The target is a putative TetR-family transcriptional regulator from Dysgonomonas.

Target sequence (possibly one domain of the protein): MAKSRRIKETILEEAFKLFLSKPYDKVTYTELENATGFSRGAILHHYRKKIMLFEEVIEKYLLRDNSVFDLYNAQTWISVRSFIHITCDWLEDRKRQYKQMGAESYCKALVNLTLQGTFFCPEAIKKAFEFSARENGIWTDILRHGIESGELHKDTDIAFIARYIQYLCYGSIFMGSFRPEGGDVVFLRKQLLYIYDTIKSS

Starting nanobody, numbered sequentially along the chain: EVQLVESGGGLVQAGGSLGLSCSASGLTVSSALTGWYRQAPGKQREFVARIGVRGTTKYADTVKGRFTISRDNAKNTVYLQMNSLKPEDTAVYYCSSLTKEGGPYWGQGTLVTVSS

Predicted structure:
């Protein structure tokens, strides 16, 4: 059990690094054998097809382990200002984690896996859309609570602001994929607080 | 220091009624989003009801028509009147409040048991 779990996790992490370094079609089981030190038979025991491995990489690294949702409890409330800071702190933490793992960049990983998913894994696109809608729902809830608590002006356009915040975050990640240091979270925080200042109550 | 203190929990027969109170200090309930959450053994905490700074109320679908949230600004207290209680309403009920300056703040909880 523990050995099998460690083998599976090792295969998944090394596959993730390979899928980041080259196109899906260019990742081979021979490379996985070399990267993991496991035989082809051992790898196939856990992942019978390359596409199954790729889907698990997307599920773990793009969706499950890459969501501020892990820090947000949808059944409790939080201030809009606090959640802006939590989101930015989470992004900084993800940048550090990817650097410590030896991956090139958090932002590049997100962009690469999303784009490759569009070509090779239709289910990844479905999940990415569900993920985006869930994120929008969280921002919508937090903004609504902000109106109800008196934090935000009563006429705040929740739908507009929620999408505006999401797109700033996505844009920061996209542009961060071209930078050696990754996303500029310091500047993103300033942008988010600027928008916040336009909707907060006096 | 903000404190929220719940009271009014207890044992009640199915079909009965019970009123809960949440007394606040260190914040003003008329300037806060205040509400009730509940947690049954082995379950996730769930939203029950809330009242906003402008008096707008919201209820979980499972309690609509049976529960009423209200606020007494002079006593700095928020109430949850629970009518037509069912065994599935059995839980620890928590008061929570969110202000524009901070939060959320939580009370210690009060146990409500609804017997068949």
């Amino acid at each position: 059990m523990a050995k099998s779990r460690r083998i599976k996790e090792t295969i998944l992490e090394e596959a993730f690094k390979l899928f980041l370094s080259k196109p899906y079609d260019k990742v081979t089981y021979t490379e996985l054998e070399n990267a993991t030190g496991f035989s082809r038979g051992a790898i196939l025991h856990h992942y019978r097809k390359k596409i199954m491995l790729f889907e698990e990489v997307i599920e773990k690294y793009l969706l499950r382990d890459n969501s501020v949702f892990d820090l947000y409890n949808a059944q409790t409330w939080i201030s809009v200002r606090s959640f802006i800071h939590i989101t930015c702190d989470w992004l900084e933490d993800r940048k550090r984690q990817y650097k410590q793992m030896g991956a090139e960049s958090y932002c590049k990983a997100l962009v690469n896996l999303t784009l490759q998913g569009t070509f090779f894994c239709p289910e990844a696109i479905k999940k990415a859309f569900e993920f985006s809608a869930r994120e929008n729902g969280i921002w919508t809830d937090i903004l609504r609570h902000g109106i109800e608590s008196g934090e935000l002006h009563k006429d705040t356009d929740i739908a507009f602001i929620a999408r505006y915040i999401q797109y700033l975050c996505y844009g920061s990640i996209f542009m961060g994929s071209f930078r050696p240091e990754g996303g500029d979270v310091v500047f993103l925080r300033k942008q988010l607080l600027y928008i916040y200042d336009t909707i907060k109550s006096s | 220091e903000v404190q929220l203190v719940e009271s009014g929990g207890g044992l009640v027969q199915a079909g009965g009624s019970l009123g809960l109170s949440c007394s606040a200090s260190g914040l003003t309930v008329s300037s806060a989003l205040t509400g009730w959450y509940r947690q049954a053994p082995g379950k996730q905490r769930e939203f029950v009801a809330r009242i906003g700074v402008r008096g707008t109320t919201k209820y979980a679908d499972t309690v609509k028509g049976r529960f009423t949230i209200s606020r007494d600004n002079a006593k700095n207290t928020v109430y949850l009147q629970m009518n037509s209680l069912k065994p599935e309403d059995t839980a620890v009920y928590y008061c929570s409040s969110l202000t524009k300056e901070g939060g959320p703040y939580w009370g210690q909880g009060t146990l409500v048991t609804v017997s068949s």

Structures and outcomes alike are computed rather than measured, with each change in binding reflecting how a predictive model rates that variant's interface.

## Mutant 1: R54E + P104T

In the starting nanobody, Arg54 of CDR2 hydrogen-bonds to the backbone of target Ile147 and lies against target Lys154. Pro104 of CDR3 rests on target Trp77.

Predicted binding is improved, and this mutant becomes the incumbent. Glu54 only grazes Lys154, Thr104 makes a hydrogen bond to the Trp77 backbone, and the nanobody's Lys100 loses contact with target Glu151. The new bond may help, as may removing a positive charge beside a lysine, but the two substitutions cannot be credited separately.

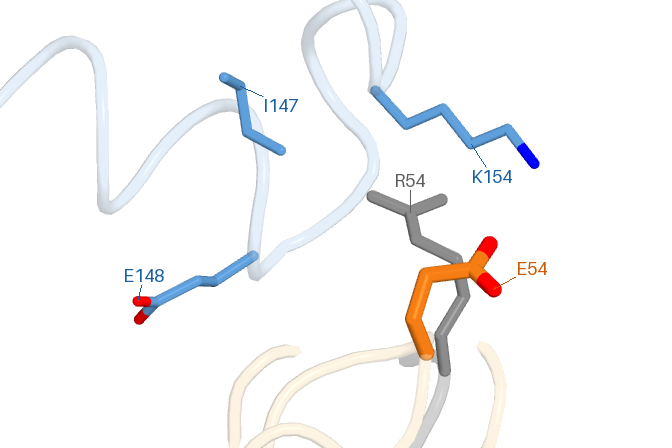
R54E near target Ile147, Glu148 and Lys154, with the old side chain in gray, the new one in orange and target residues in blue. Here and below, any dashes link polar atoms that lie close in one sampled model; the text follows the consensus of the predictions, so the two can differ.

## Mutant 2: V53H + L98T

Val53 of CDR2 shares a backbone-to-backbone hydrogen bond with target Glu148 and contacts Glu148, Ser149 and Gly150. Leu98 of CDR3 sits against target Trp77, Ile78 and Ser149.

The pair is predicted to bind much worse than the incumbent, and the model cannot place it reliably. Histidine may crowd the backbone pairing, or the shorter threonine may leave a hydrophobic patch uncovered.

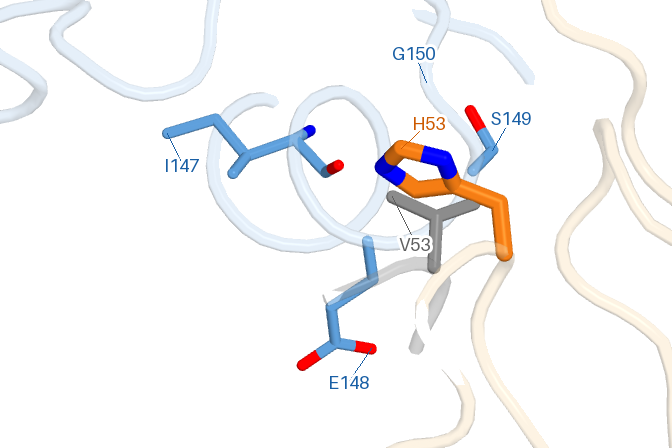
V53H with target Ile147, Glu148, Ser149 and Gly150.

## Mutant 3: A32H

Ala32 of CDR1 makes only glancing contact with target Glu148 and Ser149.

Predicted binding is sharply reduced, and no dependable complex emerges. An imidazole ring probably needs more room than the methyl group has beside the end of this target helix.

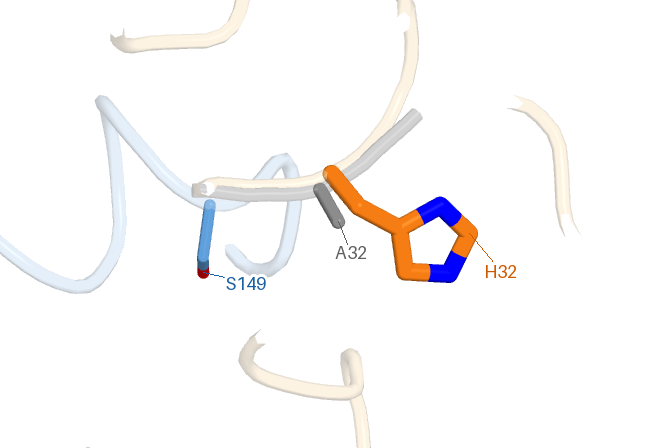
A32H beside target Ser149.

## Mutant 4: S96W + T99L

Both positions are in CDR3, where Ser96 lies against target Trp77 and Thr99 brushes target Ser149.

Together the substitutions are predicted to weaken binding greatly, leaving the docking uncertain. A tryptophan at 96 could take up the space that the target's own tryptophan needs, though Leu99 may contribute.

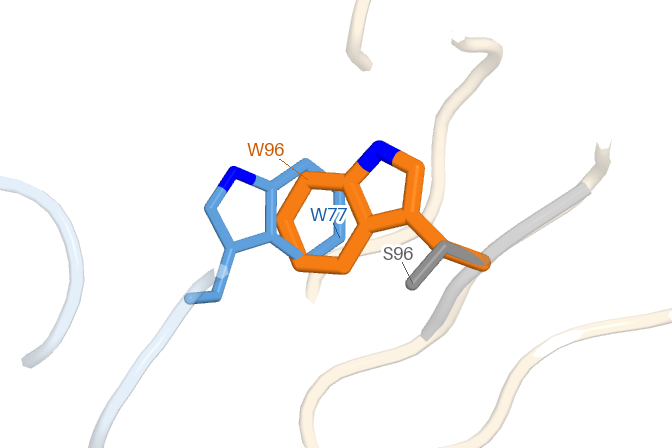
S96W with target Trp77, the mutant overlaid on the earlier design's pose.

## Mutant 5: G102R

Gly102 of CDR3 comes just within reach of target Ser79.

With arginine here, the nanobody is predicted to bind far worse and has no trustworthy placement. So light a contact explains little. Glycine may permit a backbone turn that other residues disfavor.

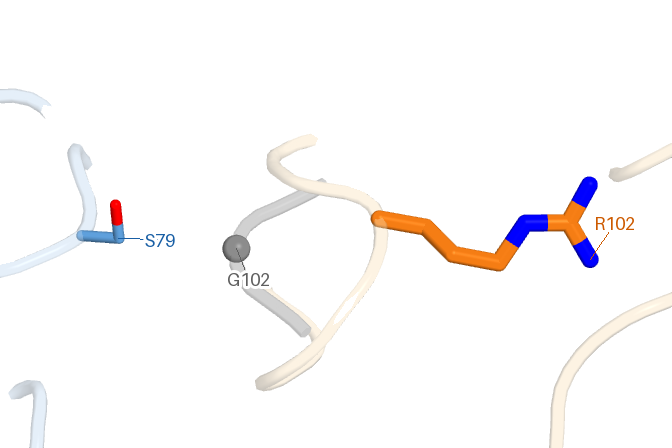
G102R near target Ser79, superposed on the earlier design's pose.

## Mutant 6: G35D

Gly35, at the end of CDR1, lightly touches target Trp77.

This substitution is predicted to weaken binding severely, and the binding mode becomes uncertain. Having no side chain, glycine probably leaves room for the indole ring, whereas aspartate would put a poorly solvated charge beside it.

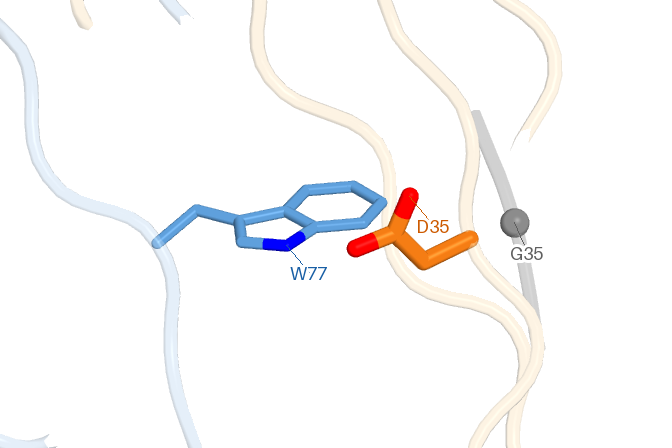
G35D and target Trp77, shown in the earlier design's pose.

## Mutant 7: S96R + L98R

Ser96 and Leu98 of CDR3 both contact target Trp77, and Leu98 also reaches target Ile78 and Ser149.

Predicted binding is greatly reduced, with no credible arrangement of the two chains. Arginine can stack on aromatic rings, but two long, charged side chains probably fit badly around this largely nonpolar patch. Either could be responsible.

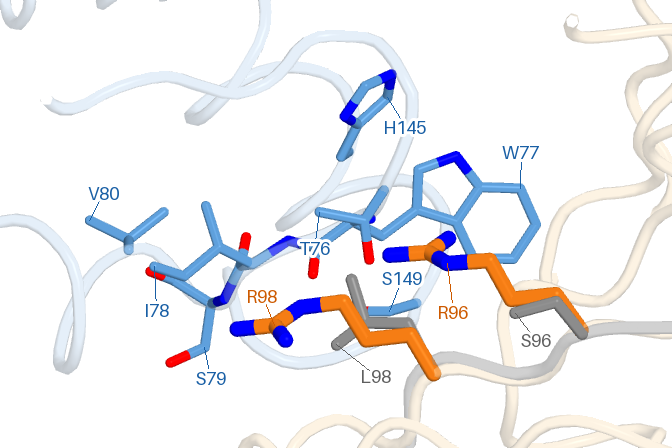
L98R + S96R overlaid on the earlier design's pose, with target Thr76 to Val80, His145 and Ser149.

## Mutant 8: K100G + G102P

In CDR3, Lys100 rests against target Gly150, while Gly102 skims target Ser79.

The mutant is predicted to bind far worse, and its position on the target is unresolved. Adding flexibility at one site and rigidity at the other could reshape the loop, and the lysine side chain is lost too.

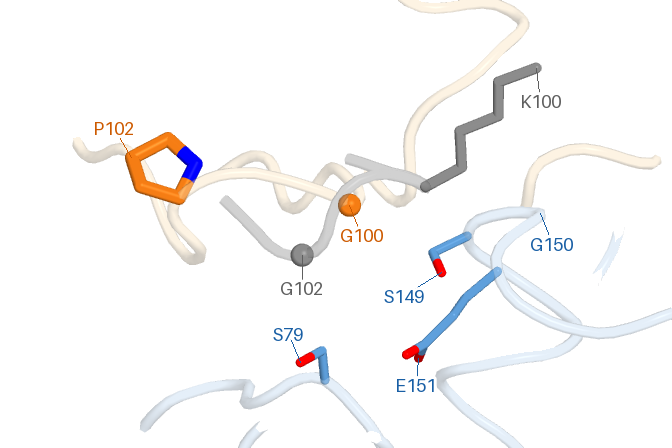
K100G + G102P in the earlier design's pose, with target Ser79, Ser149, Gly150 and Glu151.

## Mutant 9: G52E + S96F

Gly52 of CDR2 has marginal contact with target Glu148, and Ser96 of CDR3 adjoins target Trp77.

Predicted binding is heavily reduced, and the model finds no convincing complex. Glu52 would bring bulk and a like charge toward Glu148, while Phe96 could crowd Trp77. The pairing hides which matters more.

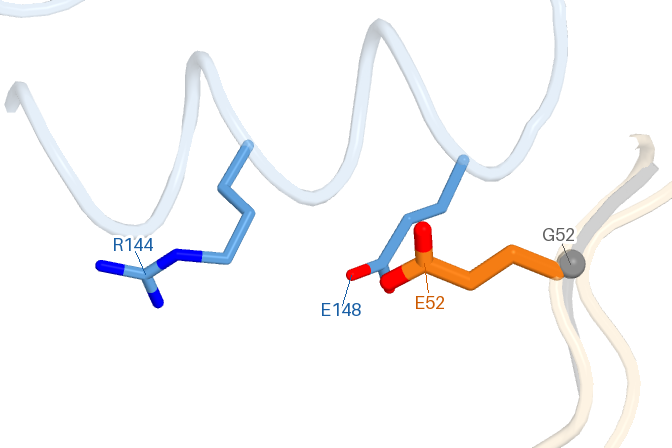
G52E near target Arg144 and Glu148, superposed on the earlier design's pose.

## Mutant 10: G52F

Gly52, at the fringe of target Glu148, now changes alone, to an uncharged aromatic residue.

Phenylalanine is predicted to weaken binding drastically, again without a reliable docking. Since no charge is added, the likelier problem at 52 is lack of space or a backbone shape that needs glycine.

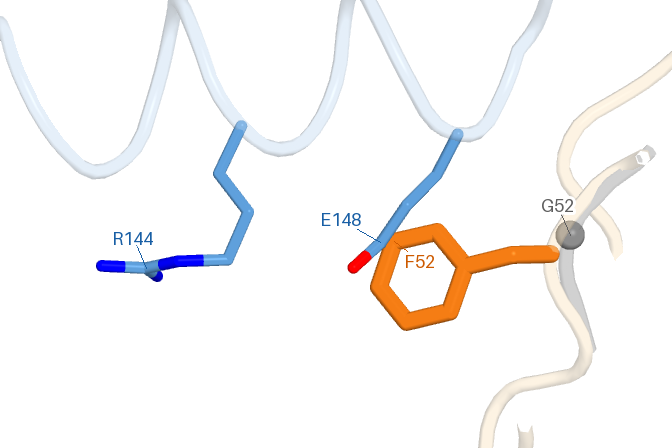
G52F in the earlier design's pose, with target Arg144 and Glu148.

## Mutant 11: S96T

Ser96 of CDR3, next to target Trp77, gains a methyl group and keeps its hydroxyl.

This mutant is predicted to bind better and replaces the incumbent, carrying R54E + P104T forward. Thr96 contacts Trp77 just as serine does, so no new partner explains the gain. The methyl may fill a small gap or steady the strand, in a space that tryptophan, arginine and phenylalanine would plausibly overfill.

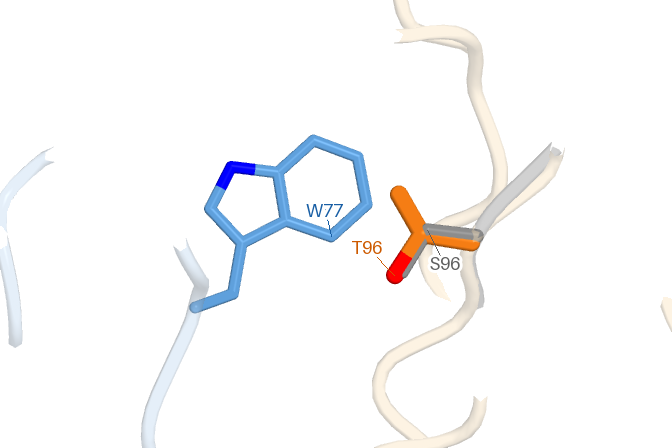
S96T against target Trp77.

## Mutant 12: L33R + T104I

Leu33 of CDR1 spans target Trp77, His145, Glu148 and Ser149. Thr104 of CDR3 hydrogen-bonds to the Trp77 backbone.

Against the new incumbent, predicted binding is steeply reduced, and the complex is poorly defined. Arginine could in principle pair with Glu148, but may not reproduce leucine's close fit. Isoleucine also lacks threonine's hydroxyl, so the cause is ambiguous.

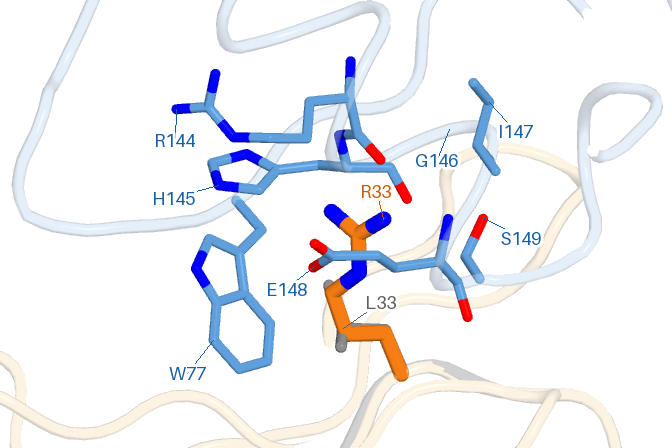
L33R with target Trp77 and Arg144 to Ser149, overlaid on the earlier design's pose.

## Mutant 13: L33T

Only Leu33 changes here, at the place where it links target Trp77 to the helix carrying His145, Glu148 and Ser149.

The single substitution is predicted to weaken binding greatly, and no placement is dependable. Shorter and more polar, threonine probably cannot fill the space between the target's loop and helix.

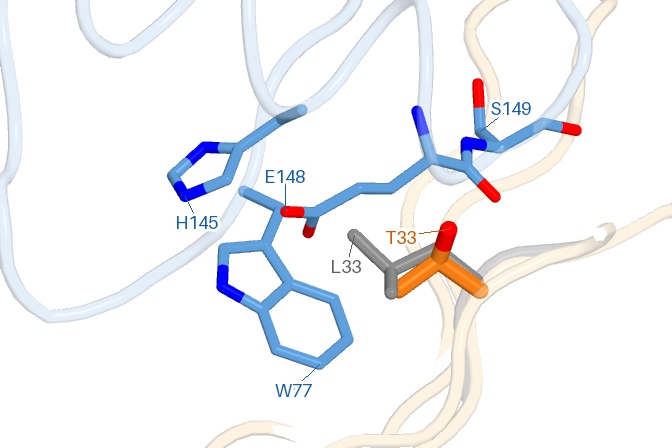
L33T in the earlier design's pose, with target Trp77, His145, Glu148 and Ser149.

## Mutant 14: A32G + L33I

In CDR1, Ala32 grazes target Glu148 and Ser149. Leu33 contacts both of these, along with target Trp77 and His145.

The nanobody is predicted to bind much worse, with an uncertain binding mode. Isoleucine is as hydrophobic as leucine but branches nearer the backbone, so shape may matter at 33. Gly32 could also loosen the loop.

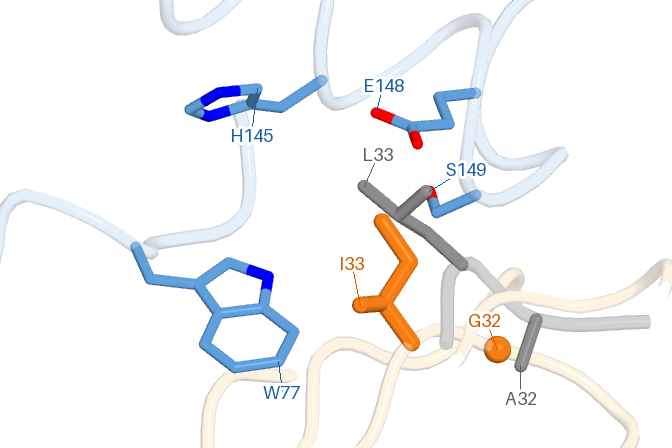
L33I + A32G with target Trp77, His145, Glu148 and Ser149.

## Mutant 15: G102S

In the incumbent, Gly102 of CDR3 is in faint contact with target Ser79 and Ser82.

Predicted binding is strongly reduced, and the model settles on no reliable complex. Serine, arginine and proline (the last in a pair) all accompany large losses here, which suggests a need for glycine's backbone freedom or minimal size.

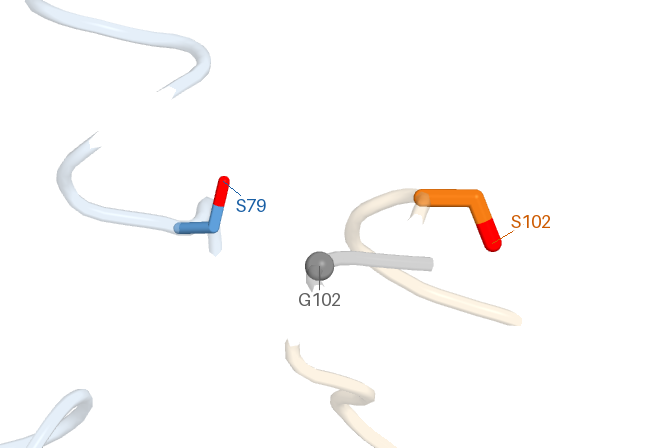
G102S near target Ser79, superposed on the earlier design's pose.

## Mutant 16: K100F

Lys100 of CDR3 lies along target Gly150, in the loop that follows the helix.

An aromatic ring here is predicted to weaken binding substantially, leaving the docking in doubt. The single contact does not explain so large a loss. A flexible, positively charged side chain may suit this polar edge near target Glu151.

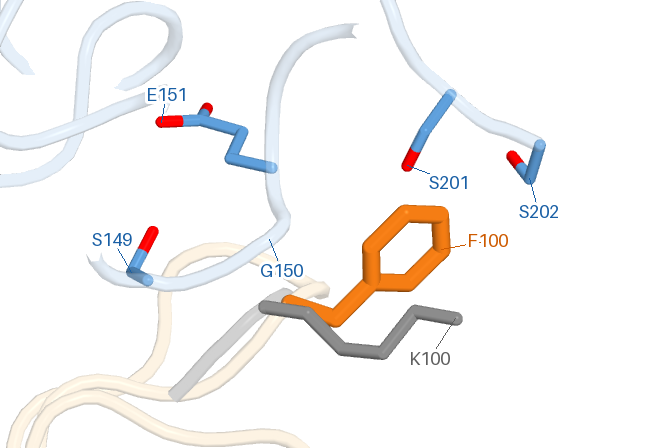
K100F with target Ser149, Gly150, Glu151, Ser201 and Ser202.

## Mutant 17: S97D

Ser97 of CDR3 only just reaches target Trp77.

The aspartate mutant is predicted to bind far worse and cannot be positioned with confidence. A charge between the nanobody's Thr96 and Leu98 may disturb the stretch that holds both against Trp77.

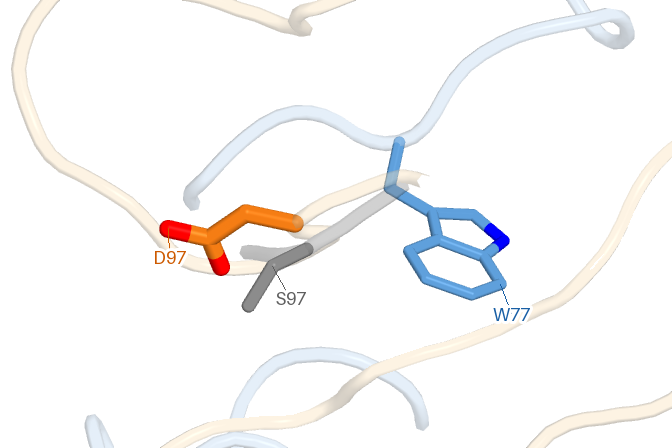
S97D and target Trp77, shown in the earlier design's pose.

## The resulting design

The best design overall is mutant 11, R54E + S96T + P104T. It is predicted to bind far better than the starting nanobody, and its interface is modelled with confidence.

Final sequence: EVQLVESGGGLVQAGGSLGLSCSASGLTVSSALTGWYRQAPGKQREFVARIGVEGTTKYADTVKGRFTISRDNAKNTVYLQMNSLKPEDTAVYYCTSLTKEGGTYWGQGTLVTVSS

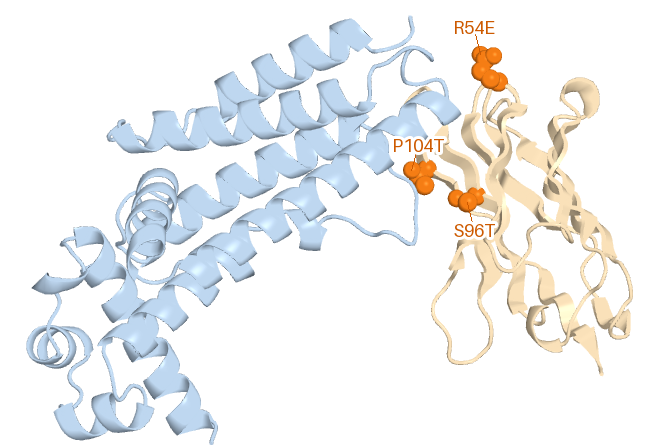
The whole final complex, with the target in pale blue, the nanobody in pale orange and the side chains that differ from the start as orange spheres.

## What the predictions favor against this target

The predictions favor a close-fitting pocket for target Trp77, lined by the nanobody's Leu33, Tyr37, Phe47, Arg50, Thr96 and Leu98. Tyr37 hydrogen-bonds to Trp77, and Thr104 bonds to its backbone. On the same target loop, Gln75 takes a backbone hydrogen bond from framework Arg45, and Thr76 meets framework Trp106. The roles of the framework residues and Arg50 rest on modelled contacts alone.

The second anchor is the target's helix end and following turn, from His145 to Gly150. In the nanobody, Arg50 forms a salt bridge with target Glu148, Val53 pairs with that residue's backbone, and Lys100 rests on target Gly150.

The favored side chains on the binder are leucine at 33, a small threonine at 96 and lysine at 100. Valine at 53 and leucine at 98 look worth keeping, and Glu54 and Thr104 are favored together, though all four are tested only in pairs.

The predictions argue against bulk at 32, 52 and 96, an aromatic ring at 100, acidic residues at 35 and 97, and replacing the glycines at 35, 52 and 102. A position that hardly contacts the target is not necessarily free to change, since it may provide clearance or hold a loop in shape.